Side-chain chemistry of a minibinder against the endonuclease RelE

A surface that mixes hydrocarbon with charge asks a binder to cover nonpolar side chains without stranding the charged ones away from water. The site considered here, on the mRNA-degrading endonuclease RelE of a Bacteroidota RelBE toxin-antitoxin system, is such a surface, largely helical and rich in acidic residues.

Target sequence: MKVDFLAKFDKDVDNILDKSILEDIADVIETVELAENITELKNIKKLVGFKNAYRIKIGKYRIGFFFENQTVEFARVVHRKDIYKIFP

Starting 90-residue minibinder: HPSPEELIREARREFEELFSELRSLLERHERSGGLDEGVERALKRTRRKFKEVKRRYKPVMREFVLEKTKVKAMIFDLKLRIREARRRRQ

Structure prediction before any mutation:
Amino acid sequence: MKVDFLAKFDKDVDNILDKSILEDIADVIETVELAENITELKNIKKLVGFKNAYRIKIGKYRIGFFFENQTVEFARVVHRKDIYKIFP
Amino acid sequence: HPSPEELIREARREFEELFSELRSLLERHERSGGLDEGVERALKRTRRKFKEVKRRYKPVMREFVLEKTKVKAMIFDLKLRIREARRRRQ
Repeated sequence: MKVDFLAKFDKDVDNILDKSILEDIADVIETVELAENITELKNIKKLVGFKNAYRIKIGKYRIGFFFENQTVEFARVVHRKDIYKIFP
Repeated sequence: HPSPEELIREARREFEELFSELRSLLERHERSGGLDEGVERALKRTRRKFKEVKRRYKPVMREFVLEKTKVKAMIFDLKLRIREARRRRQ
């Protein structure tokens, strides 16, 4: 699938200092690039009440993304306690 | 004025160099059992180069979020390995 990034996602990554979370983020990005559809993604949840909003669980962190027209737009990556306040 | 396409090609070469340097530093660290103290100095230089690449190619950096994430992960991994080796010597 096509991959795009919001500036806030890039900034969120800059604040992460844990190598295993960074490795997991990279793995998710690569998996999305190779996948043909979002149903191939592990630990994914569609957010009810929002059009095209999804969440991926990686340890204590959550990746929030939008999906439309075969494009995944990574929006946020933050600790699980913070994701519901800022994403979507 | 370099084109966006030229900037992307240049930035891609810089990231390839960063990956190559970090793989080489990890191999040196592992081969020496963590005793090659030159690895930490070289890592500091590689980290400085990474900062320069991000600054220089800022207009096209959103094309390299994956590469930035991987380079950052490799830098932190090697920093942790150096710290562990130093702790074992103490």

All structures and outcomes here are computed predictions, untested by experiment. Each step mutates the incumbent, the best design so far, and is compared with it. Every mutated residue lies on the binder's third helix, and its contact partners belong to the target.

1. V65Y+D77Q replaces Val65, which rests on target Phe5 and Phe9, and Asp77, which forms a salt bridge with Lys19. Checked in silico, the pair looks like a large downgrade. No reliable binding pose emerges, so contacts cannot apportion the blame.

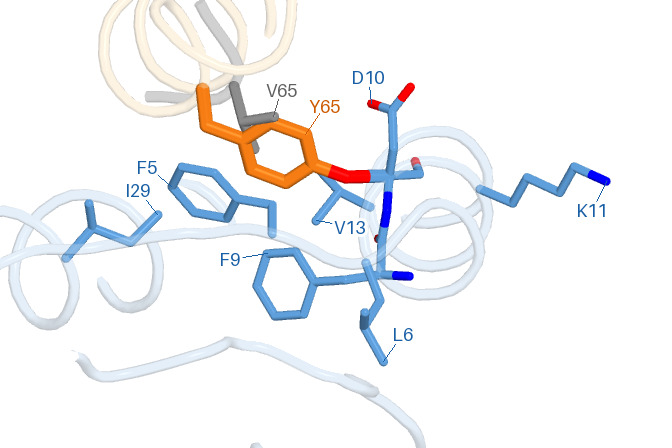
V65Y near target Phe5, Phe9 and Asp10, with the old side chain gray, the new one orange and target residues blue. Dashes in these pictures mark polar contacts in a single prediction; the text follows the consensus of the predictions, so the two can differ.

2. L66K puts a charge where Leu66 lies against Ala26, Ile29 and Glu30. This variant is predicted to bind more loosely. Lysine keeps Ile29 and pairs with Glu33 but leaves Ala26 and Glu30, suggesting that the salt bridge does not repay the lost packing.

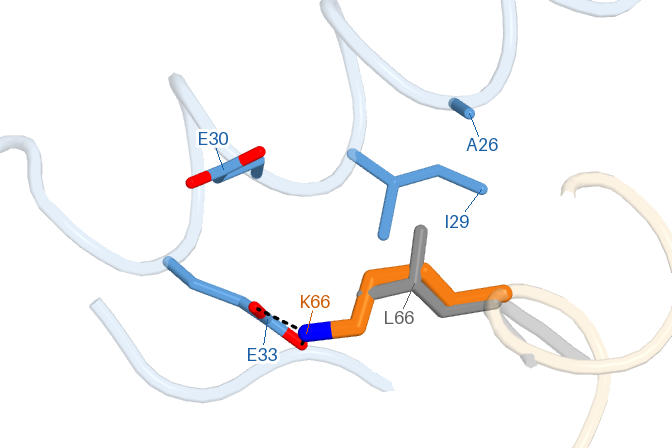
L66K beside target Ala26, Ile29, Glu30 and Glu33.

3. K70N+F76V alters Lys70, which touches Ala26 and pairs with Glu30, and Phe76, which covers Leu17, Lys19 and Leu22. Modelled engagement of the target wanes. Asn70 only grazes its partners, Val76 retains just Lys19, and binder Arg81 approaches that like-charged lysine. Either shortened side chain could be responsible.

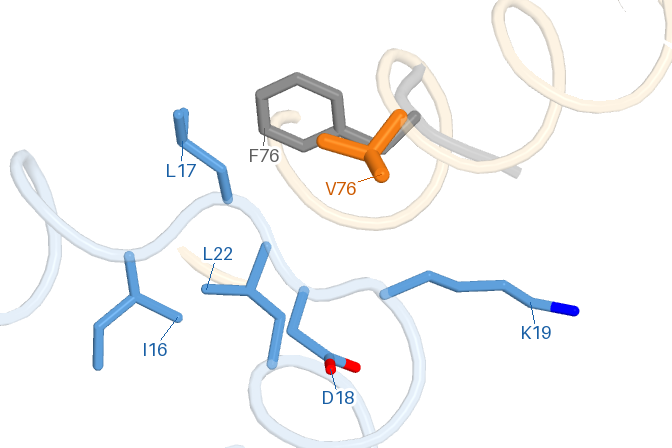
F76V beside target Leu17, Lys19 and Leu22.

4. L66M+T69F changes Leu66, on Ala26, Ile29 and Glu30, together with Thr69, nestled against Val13, Leu22 and Ile25. Judged against the incumbent, it confers greatly diminished predicted binding. The binder cannot be placed with confidence. Crowding by the phenyl ring is plausible, although neither mutation is isolated.

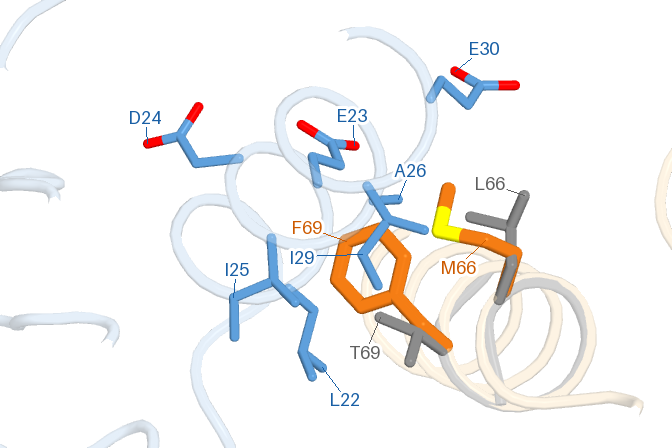
L66M+T69F laid onto the earlier design's pose, near target Leu22, Ile25, Ala26 and Ile29.

5. K72R exchanges Lys72, which touches Leu22 and hydrogen-bonds to the backbone of Val13, Asp14 and Ile16. Applied to the incumbent, it is computed to be roughly binding-neutral and is not retained. Arginine preserves these interactions and adds packing against Asp14, apparently doing much the same job.

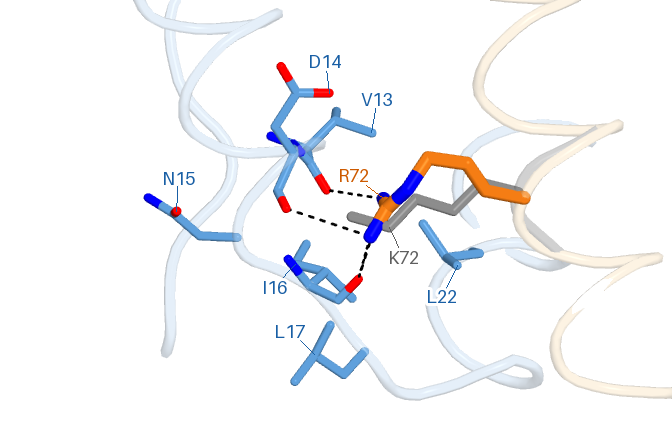
K72R beside target Val13, Asp14, Ile16 and Leu22.

6. A73K lengthens Ala73, whose methyl group meets Leu22. In silico, this looks like a severe downgrade. No dependable complex is obtained, perhaps because the helix lies too close to the target here to admit a long, charged side chain.

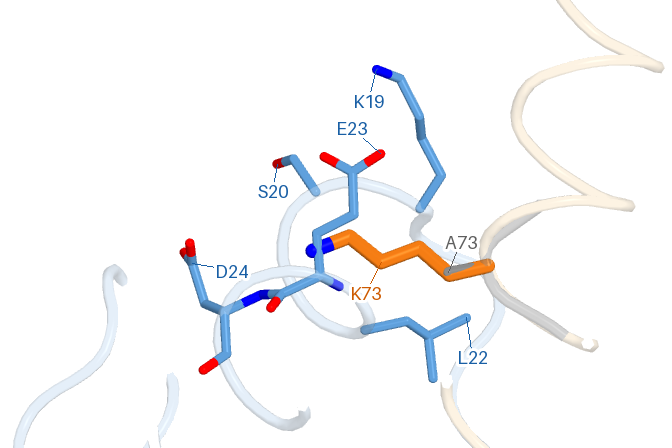
A73K laid onto the earlier design's pose, near target Lys19, Leu22 and Glu23.

7. L66F substitutes a ring for the leucine contacting Ala26, Ile29 and Glu30. The expected result is looser binding. Phenylalanine keeps Ala26 and Ile29, but the salt bridges from binder Arg62 to Asp4 and binder Lys70 to Glu30 disappear, as though the ring unseats the helix.

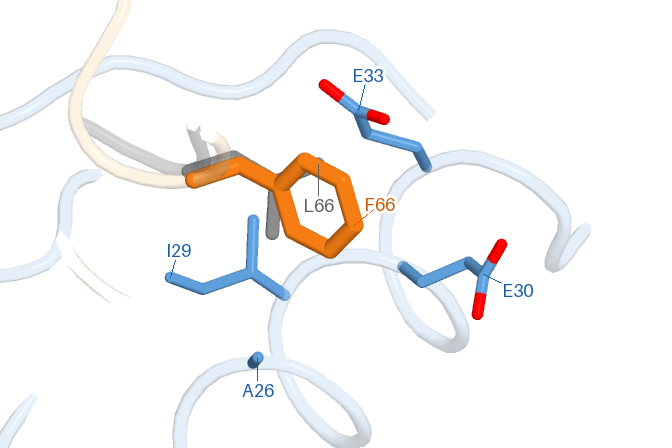
L66F beside target Ala26, Ile29 and Glu30.

8. T69Q places a longer, polar side chain where Thr69 meets Val13, Leu22 and Ile25. Predicted engagement falls sharply, leaving no trustworthy pose. An amide is probably hard to accommodate among these nonpolar groups, in both size and hydrogen bonding.

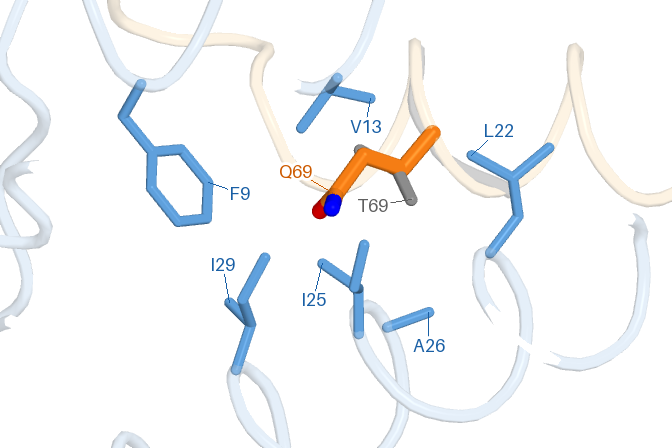
T69Q laid onto the earlier design's pose, near target Val13, Leu22 and Ile25.

9. F76L makes the side chain over Leu17, Lys19 and Leu22 aliphatic. Judged against the incumbent, it confers improved predicted binding and is carried forward. Leu76 holds Leu17 and Lys19 but releases Leu22, and binder Arg62 loses its bridge to Asp4. These losses do not explain the gain, though leucine may fit the target loop more comfortably.

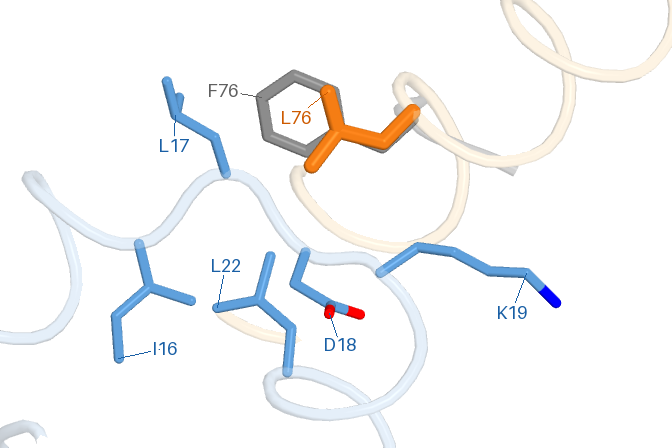
F76L beside target Leu17, Lys19 and Leu22.

10. R62E+A73T reverses the charge of Arg62, now only brushing Phe5, and enlarges Ala73 against Leu22. Checked computationally, it looks like a major downgrade, with no credible pose. Repulsion from target Asp4 and crowding at binder position 73 are both possible causes.

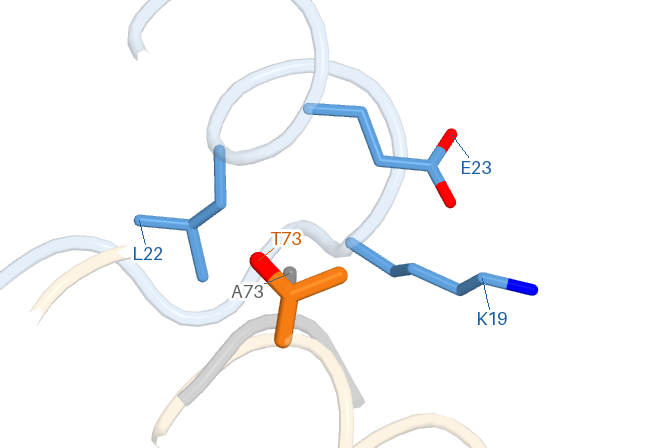
A73T beside target Lys19, Leu22 and Glu23.

11. K68Q neutralizes Lys68, which in the incumbent bridges to both Asp10 and Asp14. The variant is predicted to bind far more loosely. Glutamine scarcely reaches Asp10, which suggests that positive charge facing these carboxylates matters greatly.

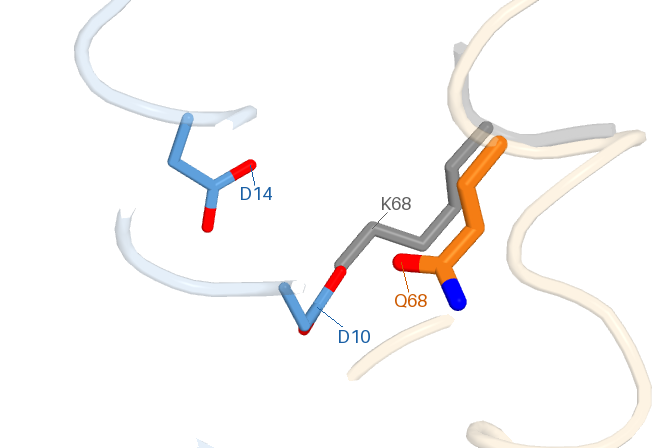
K68Q beside target Asp10 and Asp14.

12. L76V shortens the leucine lying on Leu17 and Lys19. Computed engagement weakens. Valine loses Leu17, while binder Leu80 leaves Lys19 and binder Arg81 nears that positive charge. Insufficient reach is a likely cause.

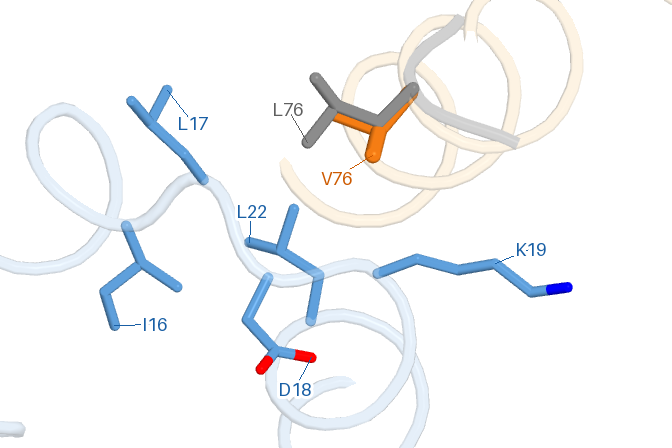
L76V beside target Leu17, Asp18 and Lys19.

13. V65Y, now alone, enlarges the valine touching Phe5, Phe9 and Asp10. Relative to the incumbent, it confers much diminished modelled binding. Tyrosine adds Ile29 and a hydrogen bond to Asp10, yet binder Lys68 loses Asp14 and binder Thr69 loses Val13 and Ile25. The ring seems to gain contacts at its neighbors' expense.

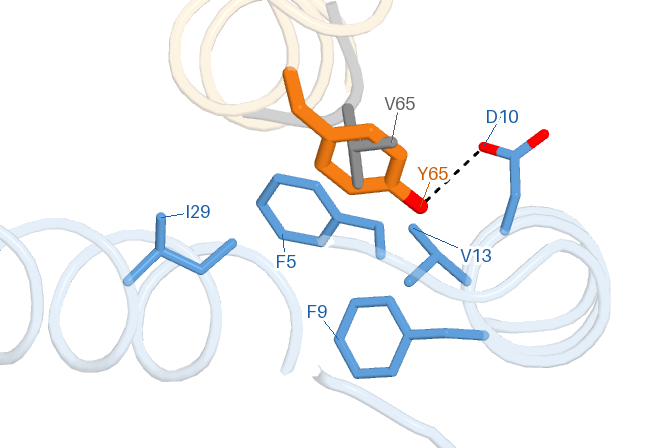
V65Y beside target Phe5, Phe9, Asp10 and Ile29.

14. L76T sets a small polar residue where leucine meets Leu17 and Lys19. Applied to the incumbent, it is predicted to disfavor binding. Threonine keeps only Lys19, and binder Lys68 loses Asp14, although binder Arg62 regains Asp4. As with valine, a short, β-branched side chain appears unable to reach Leu17.

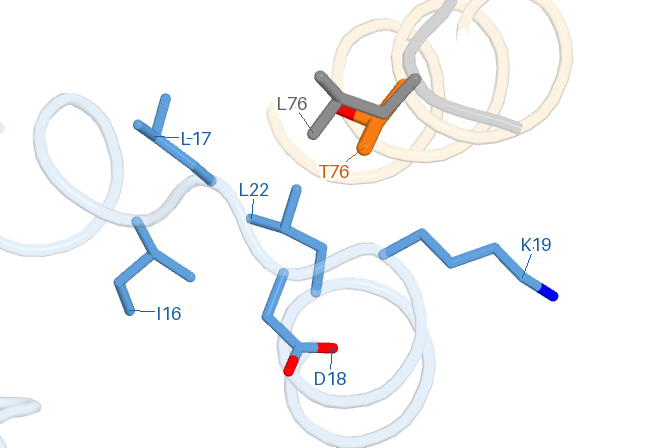
L76T beside target Leu17, Asp18 and Lys19.

15. V65M+L80E replaces Val65, on Phe5, Phe9 and Asp10, and Leu80, on Lys19. In silico the pair looks like an upgrade, and it becomes the incumbent. Met65 keeps the same partners, while Glu80 makes no lasting contact. Methionine may mold better to the aromatic rings, or glutamate may complement Lys19 at a distance; the contributions are not separated.

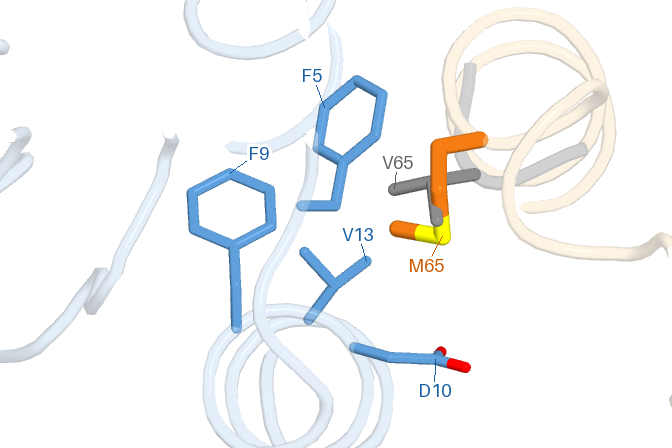
V65M beside target Phe5, Phe9, Asp10 and Val13.

16. K72R recurs in this background, where Lys72 still touches Leu22 and bonds to the backbone of Val13, Asp14 and Ile16. Binding is predicted to loosen. Arginine rests against Asp14 without the backbone bond, and binder Lys68 loses its bridge to that residue. This disturbance may explain the difference from step 5.

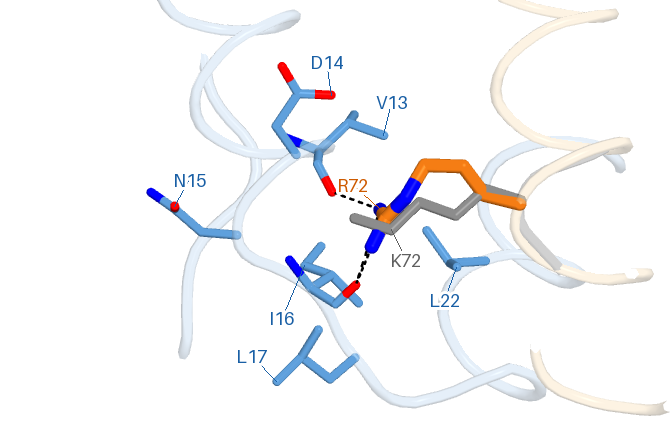
K72R beside target Val13, Asp14 and Ile16.

17. K70Y+K72L removes Lys70 from Ala26 and Glu30, and Lys72 from Leu22 and its backbone partners. Modelled engagement persists about unchanged, so the incumbent stays. Tyr70 keeps Ala26 and hydrogen-bonds to Glu30, while Leu72 lies against Val13 and Leu22. New packing may offset the lost polar interactions, or the mutations may cancel.

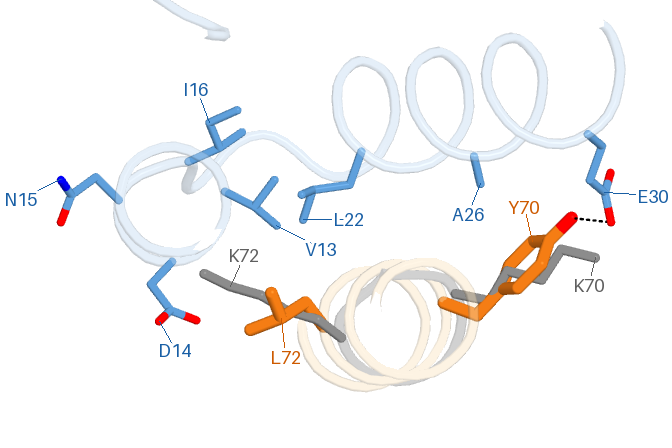
K70Y+K72L beside target Val13, Leu22, Ala26 and Glu30.

18. K70R+D77S alters the salt bridges from Lys70 to Glu30 and from Asp77 to Lys19. Judged against the incumbent, it confers essentially no change in predicted binding and is set aside. Arg70 pairs with both Asp27 and Glu30, whereas Ser77 merely touches Lys19, so a bridge gained possibly balances a bridge lost.

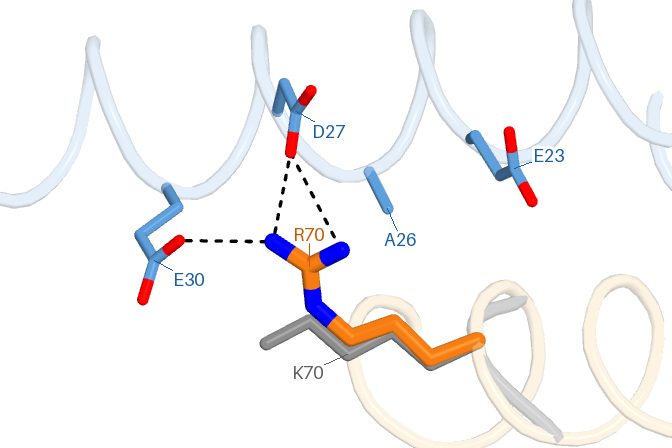
K70R beside target Ala26, Asp27 and Glu30.

19. K72M substitutes an uncharged, unbranched chain for the lysine that touches Leu22 and bonds to the backbone of Val13, Asp14 and Ile16. Applied to the incumbent, it is computed to favor binding and is kept. Met72 lies against Val13, Asp14 and Leu22, and binder Met65 now reaches Val13. Nonpolar packing, without the cost of desolvating a charge, plausibly outweighs the lost hydrogen bonds.

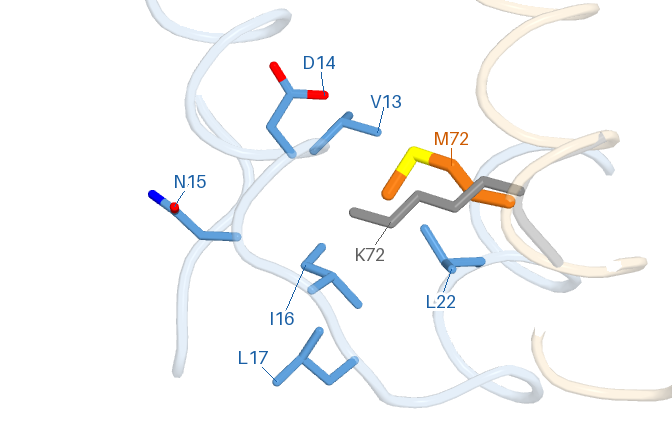
K72M beside target Val13, Asp14 and Leu22.

The best design overall carries V65M+K72M+F76L+L80E, has a confidently modelled interface, and is predicted to bind far better than the start.

Final sequence: HPSPEELIREARREFEELFSELRSLLERHERSGGLDEGVERALKRTRRKFKEVKRRYKPVMREFMLEKTKVMAMILDLKERIREARRRRQ

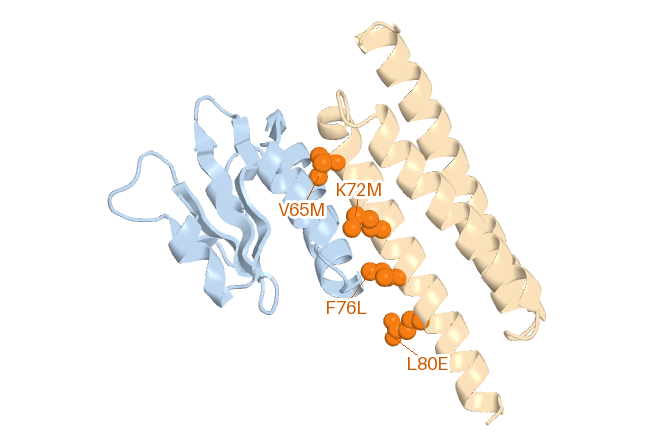
The whole final complex, with the target pale blue, the binder pale orange and side chains that differ from the start as orange spheres.

The predictions favor a helix presenting closely fitted, mostly nonpolar side chains. Methionine suits binder position 72, against target Val13 and Leu22, and position 65, over target Phe5 and Phe9, although the latter is tested only alongside L80E. Leucine is preferred at 66, against target Ala26 and Ile29, and at 76, where it reaches target Leu17 and outperforms phenylalanine. Positions 69 and 73 fare best left small, as threonine and alanine.

Around this core, the predictions favor complementary charge, most clearly binder Lys68 facing target Asp10 and Asp14. Binder Lys54, on the second helix, and Arg62, Lys70 and Asp77 pair with target Asp14, Asp4, Glu30 and Lys19 respectively, though their individual worth is not established. The substitutions to avoid are tyrosine at 65, phenylalanine or lysine at 66, larger residues at 69 or 73, loss of the charge at 68, and short, β-branched side chains at 76.